# Interface edits in a nanobody designed against an SKP1-like protein

The target is an SKP1-like protein from Alveolata, and the sequence used may represent one domain of it. The site is a largely helical surface with exposed hydrophobic side chains, bordered by loops carrying charged and polar groups.

Target sequence: MAEVKLKLVSSEGTTYEVEETVACKSQLIKNMVEDAGTAEEIPLPNVKSEILEKVIEYCRHYRDSSPQEIEKPLKSAMLSEVVPAWDANFVELEQEALFELILAANYLDIKSLLDLTCAKVASMLKGKTAEEIRRQFNIENDFTPEEEAQVREENKWAELE

Starting nanobody (VHH): EVQLVESGGGLVQPGGSLTLSCAASGSLSDFLLMAWYRQAPGKKRELVAGITITGIIDYMDSVKGRFTISRDNAKNSVYLQMNSLRAEDTAVYYCAAILLSPPGEEYWGQGTLVTVSS

Predicted starting complex, target first:
Amino acid sequence: MAEVKLKLVSSEGTTYEVEETVACKSQLIKNMVEDAGTAEEIPLPNVKSEILEKVIEYCRHYRDSSPQEIEKPLKSAMLSEVVPAWDANFVELEQEALFELILAANYLDIKSLLDLTCAKVASMLKGKTAEEIRRQFNIENDFTPEEEAQVREENKWAELE
Amino acid sequence: EVQLVESGGGLVQPGGSLTLSCAASGSLSDFLLMAWYRQAPGKKRELVAGITITGIIDYMDSVKGRFTISRDNAKNSVYLQMNSLRAEDTAVYYCAAILLSPPGEEYWGQGTLVTVSS
């Protein structure tokens, strides 16, 4: 029998036809289907097309299997040592895309994807100074010269050892 | 404006325990990550422990098994239970947090001094 497909609409208006079992890995989408059925388009105004494609890829990969639960605490700073190779590669993203994926996983209520993206963030923190953390997580940071001087002064102790 | 306020530092003997607390105020969004850093005299600031919004935890190796990080999302607070303290744990401990939305905004507390000495 053909599986029912849902019509997911990105923030840009692009429609994706996605199998119900795949799309309903999102608890948000599952709830919307329970409320309104499968015939209507499902608008996702907070999810860009590129990110929605990543979400669909993740959910299809785990259609017929369960993602590995991530140990707490992490046993290694190298994510590839604590999750399957596919998962580690899946979140090897430029920082802006990683943060957008985190927001999408949270919005769509996909717990395993949120856990994976959070594990990626946690793995990136070891050995970092305050400035290194800021650069890693602050996309398009437009510090004024005064703000940059203040940041350098605050980091002076880390450099002096 | 987001503000982080640490408490619980002090003087303690080797083998003793302390609990550090950090309360966040002024946030309209949840925190993606809350963490403890420390800086000993003459050393770089280093991550001690971090905990994500989903409860993923990472510890530096030297504190694993002795320290426990936890978080209370309803209070926007993070805690560090420090047991079996050693002289090398002496440092100023800083609370840090990263917002979920907008992502990547980081905030730091003023620090609380922990001294482990006989």

All structures and outcomes here come from computational prediction, and none is measured. Residues are numbered sequentially along each chain, without an antibody numbering scheme.

In the starting model, the binder's CDR2 lies against the target's K72–L74 loop and the helix around C118. CDR1 and CDR3 cover hydrophobic target residues including F99, I102, L103 and L125. Each round edits the running best, initially this design.

## Round 1: T54I

The T54I mutant is predicted to bind the target far less avidly than the running best. In CDR2, T54 rests against target L114 and C118, hydrogen-bonds to D115 and makes a backbone hydrogen bond to K72. Isoleucine adds bulk and removes the hydroxyl, either of which could matter, but the variant cannot be placed reliably. The edit is dropped.

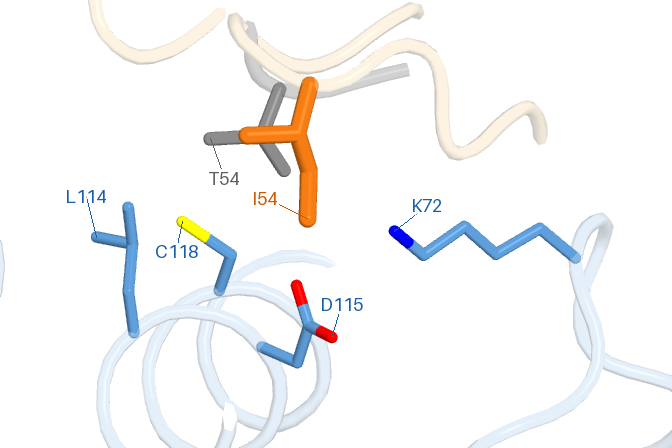
T54I, with the old side chain in gray, the new one in orange and target K72, L114, D115 and C118 in blue. Only one of the repeated predictions is pictured each time, with dashes for its possible hydrogen bonds; the text counts only contacts that most of the models share.

## Round 2: G55Y

The G55Y variant's modelled grip on the target is about the same as before. Although the pose shifts, tyrosine only grazes target K72, as glycine does. This CDR2 position appears to have room for a ring but little to offer it, and G55 stays.

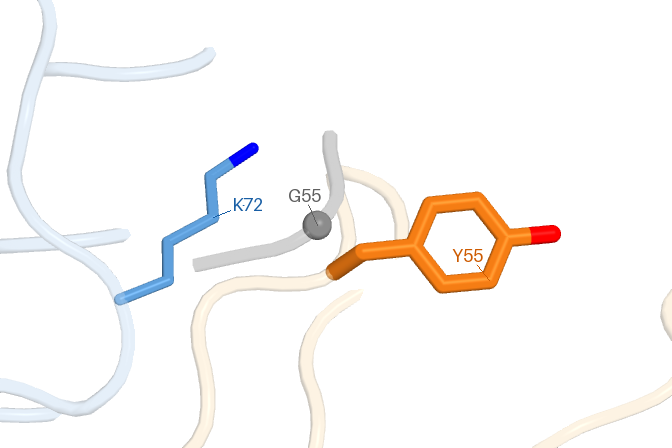
G55Y beside target K72.

## Round 3: I53S

The I53S variant probably binds less strongly, according to the prediction. Both residues make only marginal contact with target C118. The pose shifts, adding a salt bridge from binder D61 to target K126 and contact between binder L100 and target I102. These gains do not explain the decline, which might reflect lost hydrophobic support within CDR2. I53 is retained.

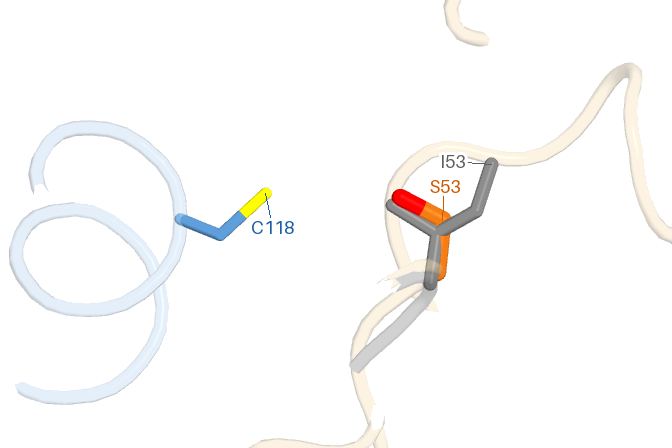
I53S beside target C118.

## Round 4: T54K and E105N

The T54K/E105N mutant is expected to bind much less avidly than the running best. No reliable pose emerges. E105, in CDR3, has no stable target contact beforehand, whereas T54 fits closely against the target. Lysine may be too long for that spot despite the opposite charge of target D115, but the two effects cannot be separated. Neither edit is kept.

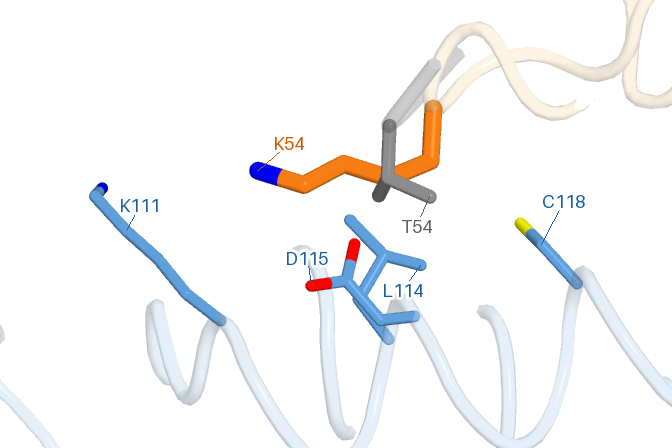
T54K with target K111, L114, D115 and C118.

## Round 5: Y59V

The Y59V variant's predicted grip is essentially no tighter or looser than before. Y59, in CDR2, lies against target P73 and makes a backbone hydrogen bond to K126, while valine merely brushes K126. In the shifted pose, binder L100 reaches target I102. The tyrosine's contacts seem dispensable or readily offset, and the running best is unchanged.

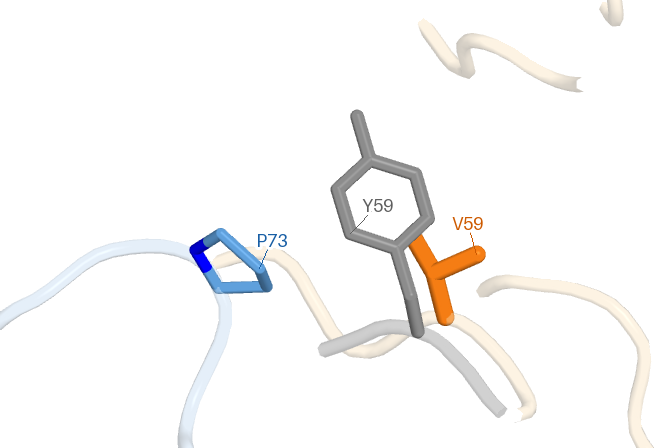
Y59V beside target P73.

## Round 6: T54Y

The T54Y variant is predicted to bind less strongly. The binder adopts a different pose, in which residue 54 leaves target K72, L114, D115 and C118. The tyrosine instead contacts target A122 and K126 and hydrogen-bonds to the A122 backbone. The ring probably cannot fit the threonine's niche, and the edit is discarded.

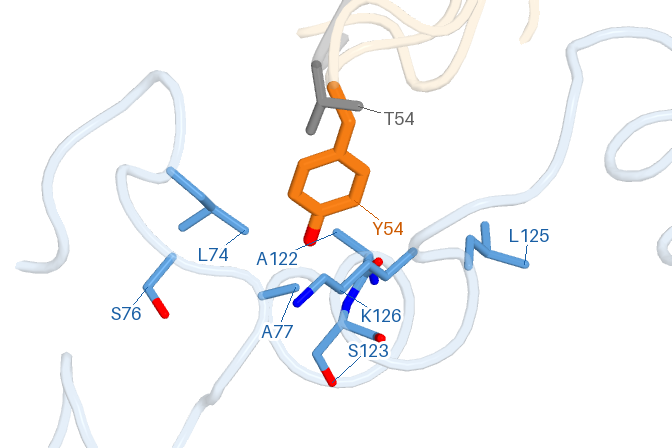
T54Y, with the old binder laid onto the new pose, among target L74, S76, A77, A122, S123, L125 and K126.

## Round 7: T52N

The T52N mutant should, by prediction, bind far less avidly than the running best. T52, in CDR2, sits against target C118, and its replacement leaves the binding mode uncertain. Asparagine's longer, more polar side chain may suit this sulfur-bearing surface poorly compared with compact threonine. T52 stays.

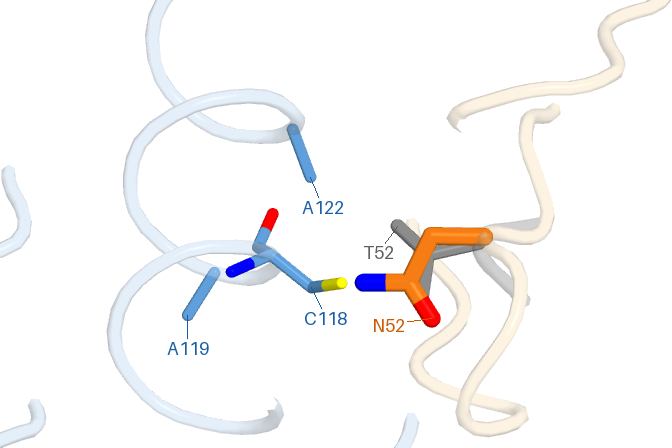
T52N, with the variant laid onto the earlier design's pose, near target C118, A119 and A122.

## Round 8: T54S and I56G

The T54S/I56G variant's computed grip is looser than before. In a shifted pose, serine keeps the backbone hydrogen bond to target K72 and contacts L114, D115 and C118, but the hydrogen bond to D115 disappears. Binder I56 nestles among target I70, K72, L74, C118 and A119, whereas glycine scarcely reaches K72. Either loss could contribute, and neither edit is carried forward.

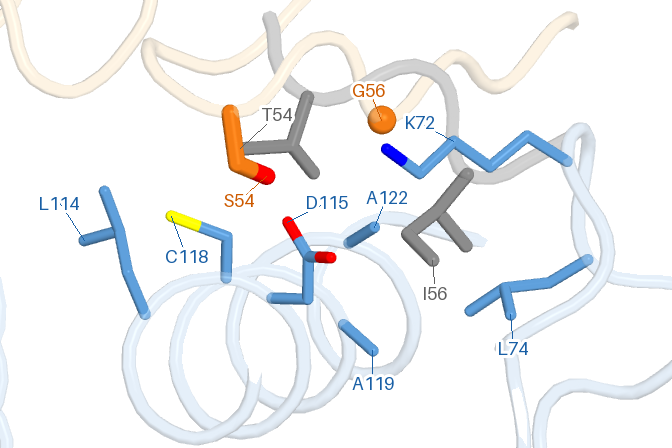
T54S and I56G with target K72, L74, L114, D115, C118, A119 and A122.

## Round 9: I56D

The I56D variant is expected to bind less strongly. Aspartate contacts only target K72 and A122, and its charge is probably unwelcome in the largely nonpolar pocket that isoleucine fills. As the pose shifts, binder L47 and T52 lose contact with target L125 and C118, respectively, and binder T54 loses its hydrogen bond to target D115. New interactions, including a salt bridge from binder R45 to target E148, apparently do not compensate. I56 is retained.

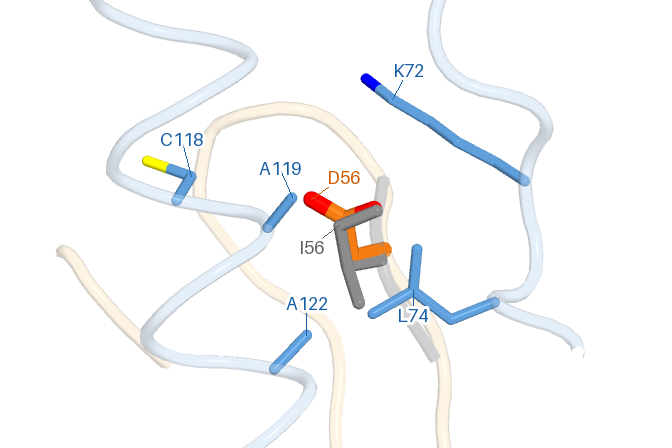
I56D, with the old binder laid onto the new pose, near target K72, L74, C118, A119 and A122.

## Round 10: L32W and E106I

The L32W/E106I mutant is predicted to bind far less avidly than the running best. Before the edits, L32 in CDR1 meets target F99 and I102, while E106 in CDR3 just skims target N138. The variant has no dependable pose. Tryptophan may overcrowd the hydrophobic patch, although this round isolates neither edit. Both are dropped.

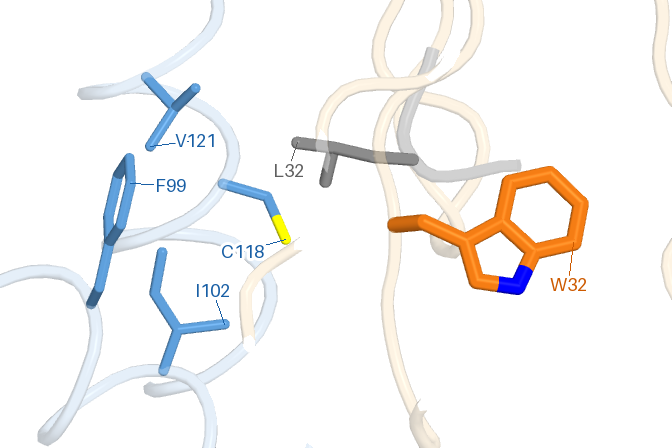
L32W with target F99, I102, C118 and V121.

## Round 11: L32Y

The L32Y variant's modelled grip is much looser than before. Replacing the leucine that meets target F99 and I102 is enough to leave the complex without a reliable arrangement. This suggests that the patch prefers an aliphatic side chain to a large ring, which also fits the tryptophan result. L32 stays.

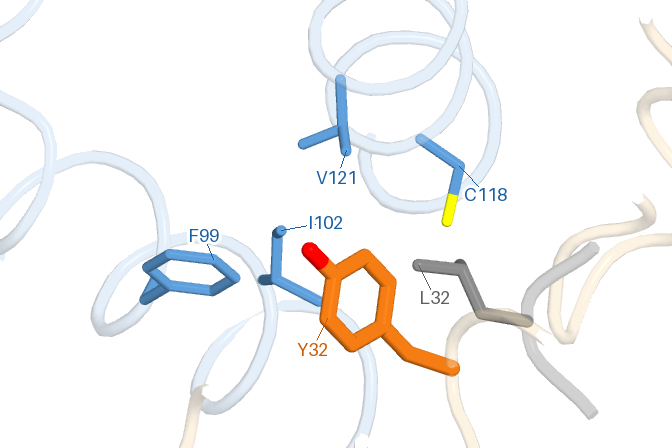
L32Y with target F99, I102, C118 and V121.

## Round 12: I56A

The I56A variant probably binds less strongly, as modelled. Alanine only brushes target K72, C118 and A122, and the shifted pose lacks the hydrogen bond from binder T54 to target D115. Together with the glycine and aspartate variants, this suggests that hydrophobic bulk at position 56 both fills the pocket and steadies T54. The edit is not kept.

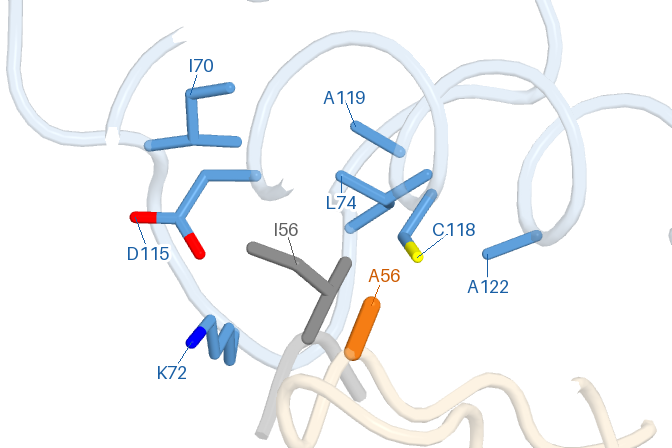
I56A with target I70, K72, L74, D115, C118, A119 and A122.

## Round 13: E106L

The E106L mutant is expected to bind the target more avidly than the running best. This CDR3 residue trades a glancing contact with target N138 for one with I133. The pose shifts, bringing binder I56 against target D115 and separating binder L100 from target L103. Leucine may suit the nonpolar I133 surface better than a carboxylate, though so light a contact explains little. E106L is carried forward.

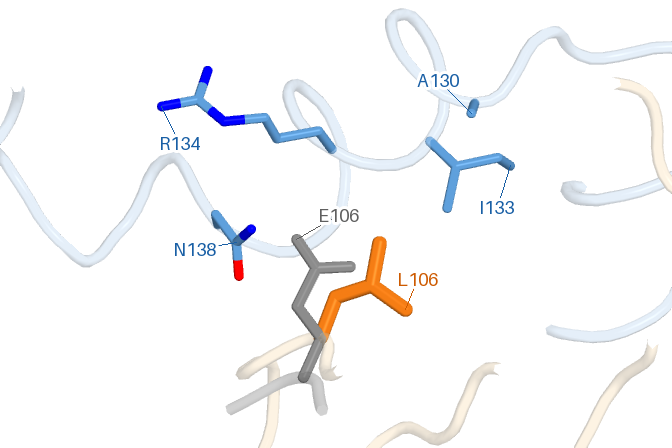
E106L with target A130, I133, R134 and N138.

## Round 14: S101M

The S101M variant's predicted grip is about as tight as that of the E106L design. Serine in CDR3 hardly reaches target L103, whereas methionine settles against it, and the shifted pose returns binder L100 to that same residue. Added hydrophobic contact brings no evident advantage here, so S101 stays.

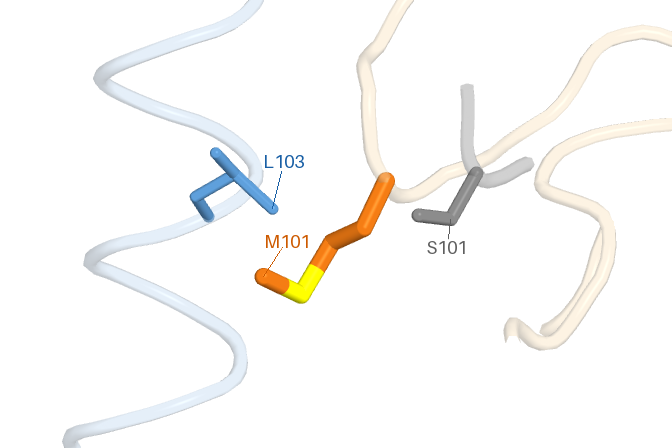
S101M beside target L103.

## Round 15: F31L and I57L

The F31L/I57L variant is predicted to bind more strongly. Position 31, in CDR1, has no persistent target contact before or after. In CDR2, L57 preserves the contact with target P73 and the backbone-to-backbone hydrogen bond with L74.

The pose shifts, and binder K44 gains a salt bridge with target E131. Binder I98 and L100 gain contacts with target L125 and I102, respectively, while binder Y59 loses its backbone hydrogen bond to target K126. The benefit may come from this reseating and cannot be assigned to either edit alone. Both join E106L in the running best.

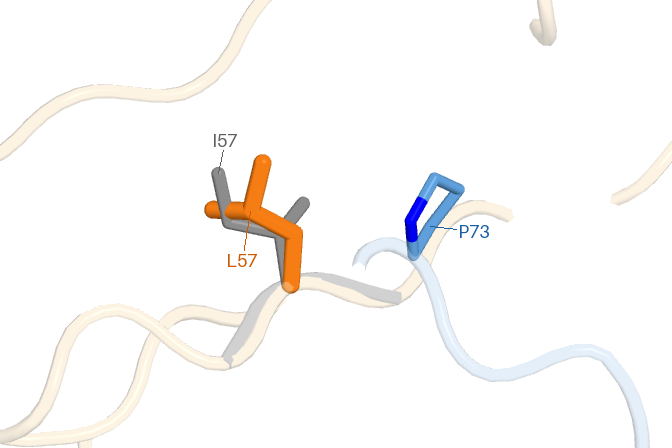
I57L, with the old binder laid onto the new pose, beside target P73.

## Round 16: P103K

The P103K mutant is predicted to bind far more avidly than the running best. Proline in CDR3 rests on target F99 and L103, while lysine only grazes Q95, so its own contacts do not explain the gain. Elsewhere, binder P102 now meets target L103, binder Y107 meets target N141, and binder W108 forms a backbone hydrogen bond to N141. Removing proline's backbone constraint may let CDR3 settle more favorably. P103K is carried forward.

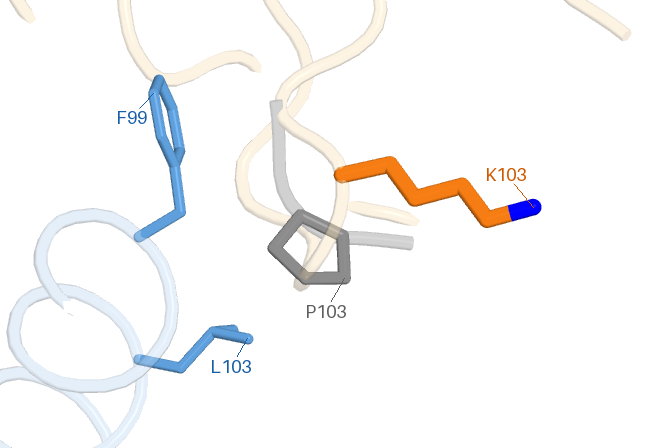
P103K with target F99 and L103.

## Round 17: Y107V

The Y107V variant's computed grip is roughly unchanged. Y107, in CDR3, lies against target E140 and N141, whereas valine makes no lasting contact. Binder L106 loses its backbone hydrogen bond with target E140, but binder E105 also ceases to press against that like-charged residue. Relief of repulsion might offset the lost interactions. Y107 is retained.

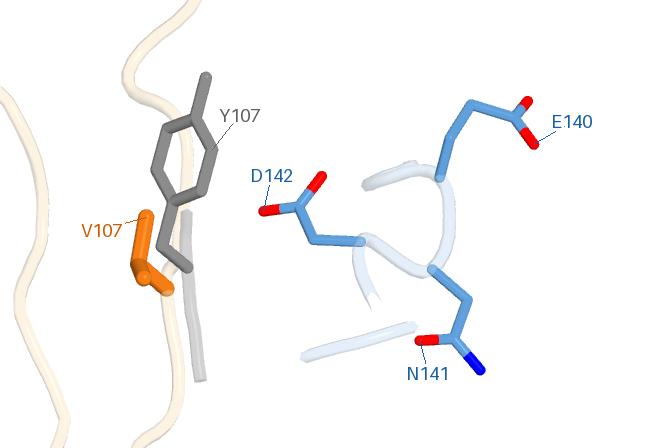
Y107V with target E140, N141 and D142.

## Round 18: I53L

The I53L variant is expected to bind about as strongly. Isoleucine skims target C118, and leucine makes similarly faint contact with N106, L114 and C118. Set beside the serine result, this suggests that hydrophobic bulk matters more than branching at this CDR2 position. The edit is not adopted.

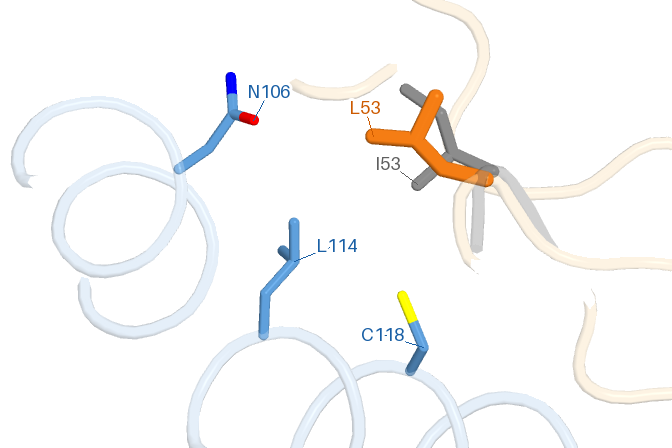
I53L with target N106, L114 and C118.

## The overall best design

The best design carries F31L, I57L, P103K and E106L. It is predicted to bind far more strongly than the starting nanobody, and its interface is modelled with confidence.

Final sequence: EVQLVESGGGLVQPGGSLTLSCAASGSLSDLLLMAWYRQAPGKKRELVAGITITGILDYMDSVKGRFTISRDNAKNSVYLQMNSLRAEDTAVYYCAAILLSPKGELYWGQGTLVTVSS

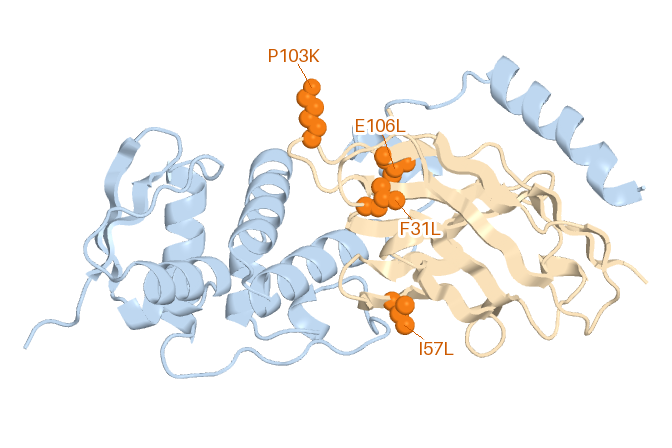
The whole final complex, with the target in pale blue, the binder in pale orange and the side chains that differ from the start as orange spheres.

## What this target wants from a binder

The predictions favor a closely fitted CDR2 around target C118. Binder position 52 does best with compact threonine, and position 54 with a threonine that can hydrogen-bond to target D115. Position 56 favors a substantial hydrophobic side chain reaching target I70, L74 and A119, while position 53 accepts isoleucine or leucine. In CDR1, leucine at position 32 suits target F99 and I102. Salt bridges from binder K44, R45 and D58 to target E131, E148 and K126, respectively, flank the final interface, although their importance is untested.

The predicted gains come from outside these closely fitted positions: leucine at 106, the paired leucines at 31 and 57, and especially lysine in place of proline at 103. They appear to act largely through how the binder sits, with CDR3 ultimately covering target F99, I102 and L103 and forming backbone hydrogen bonds with E140 and N141.

The predictions disfavor larger residues at binder position 54, asparagine at 52, serine at 53, large aromatic rings at 32, and small or acidic residues at 56. Extra bulk at 55 or 101 is tolerated but brings no predicted gain.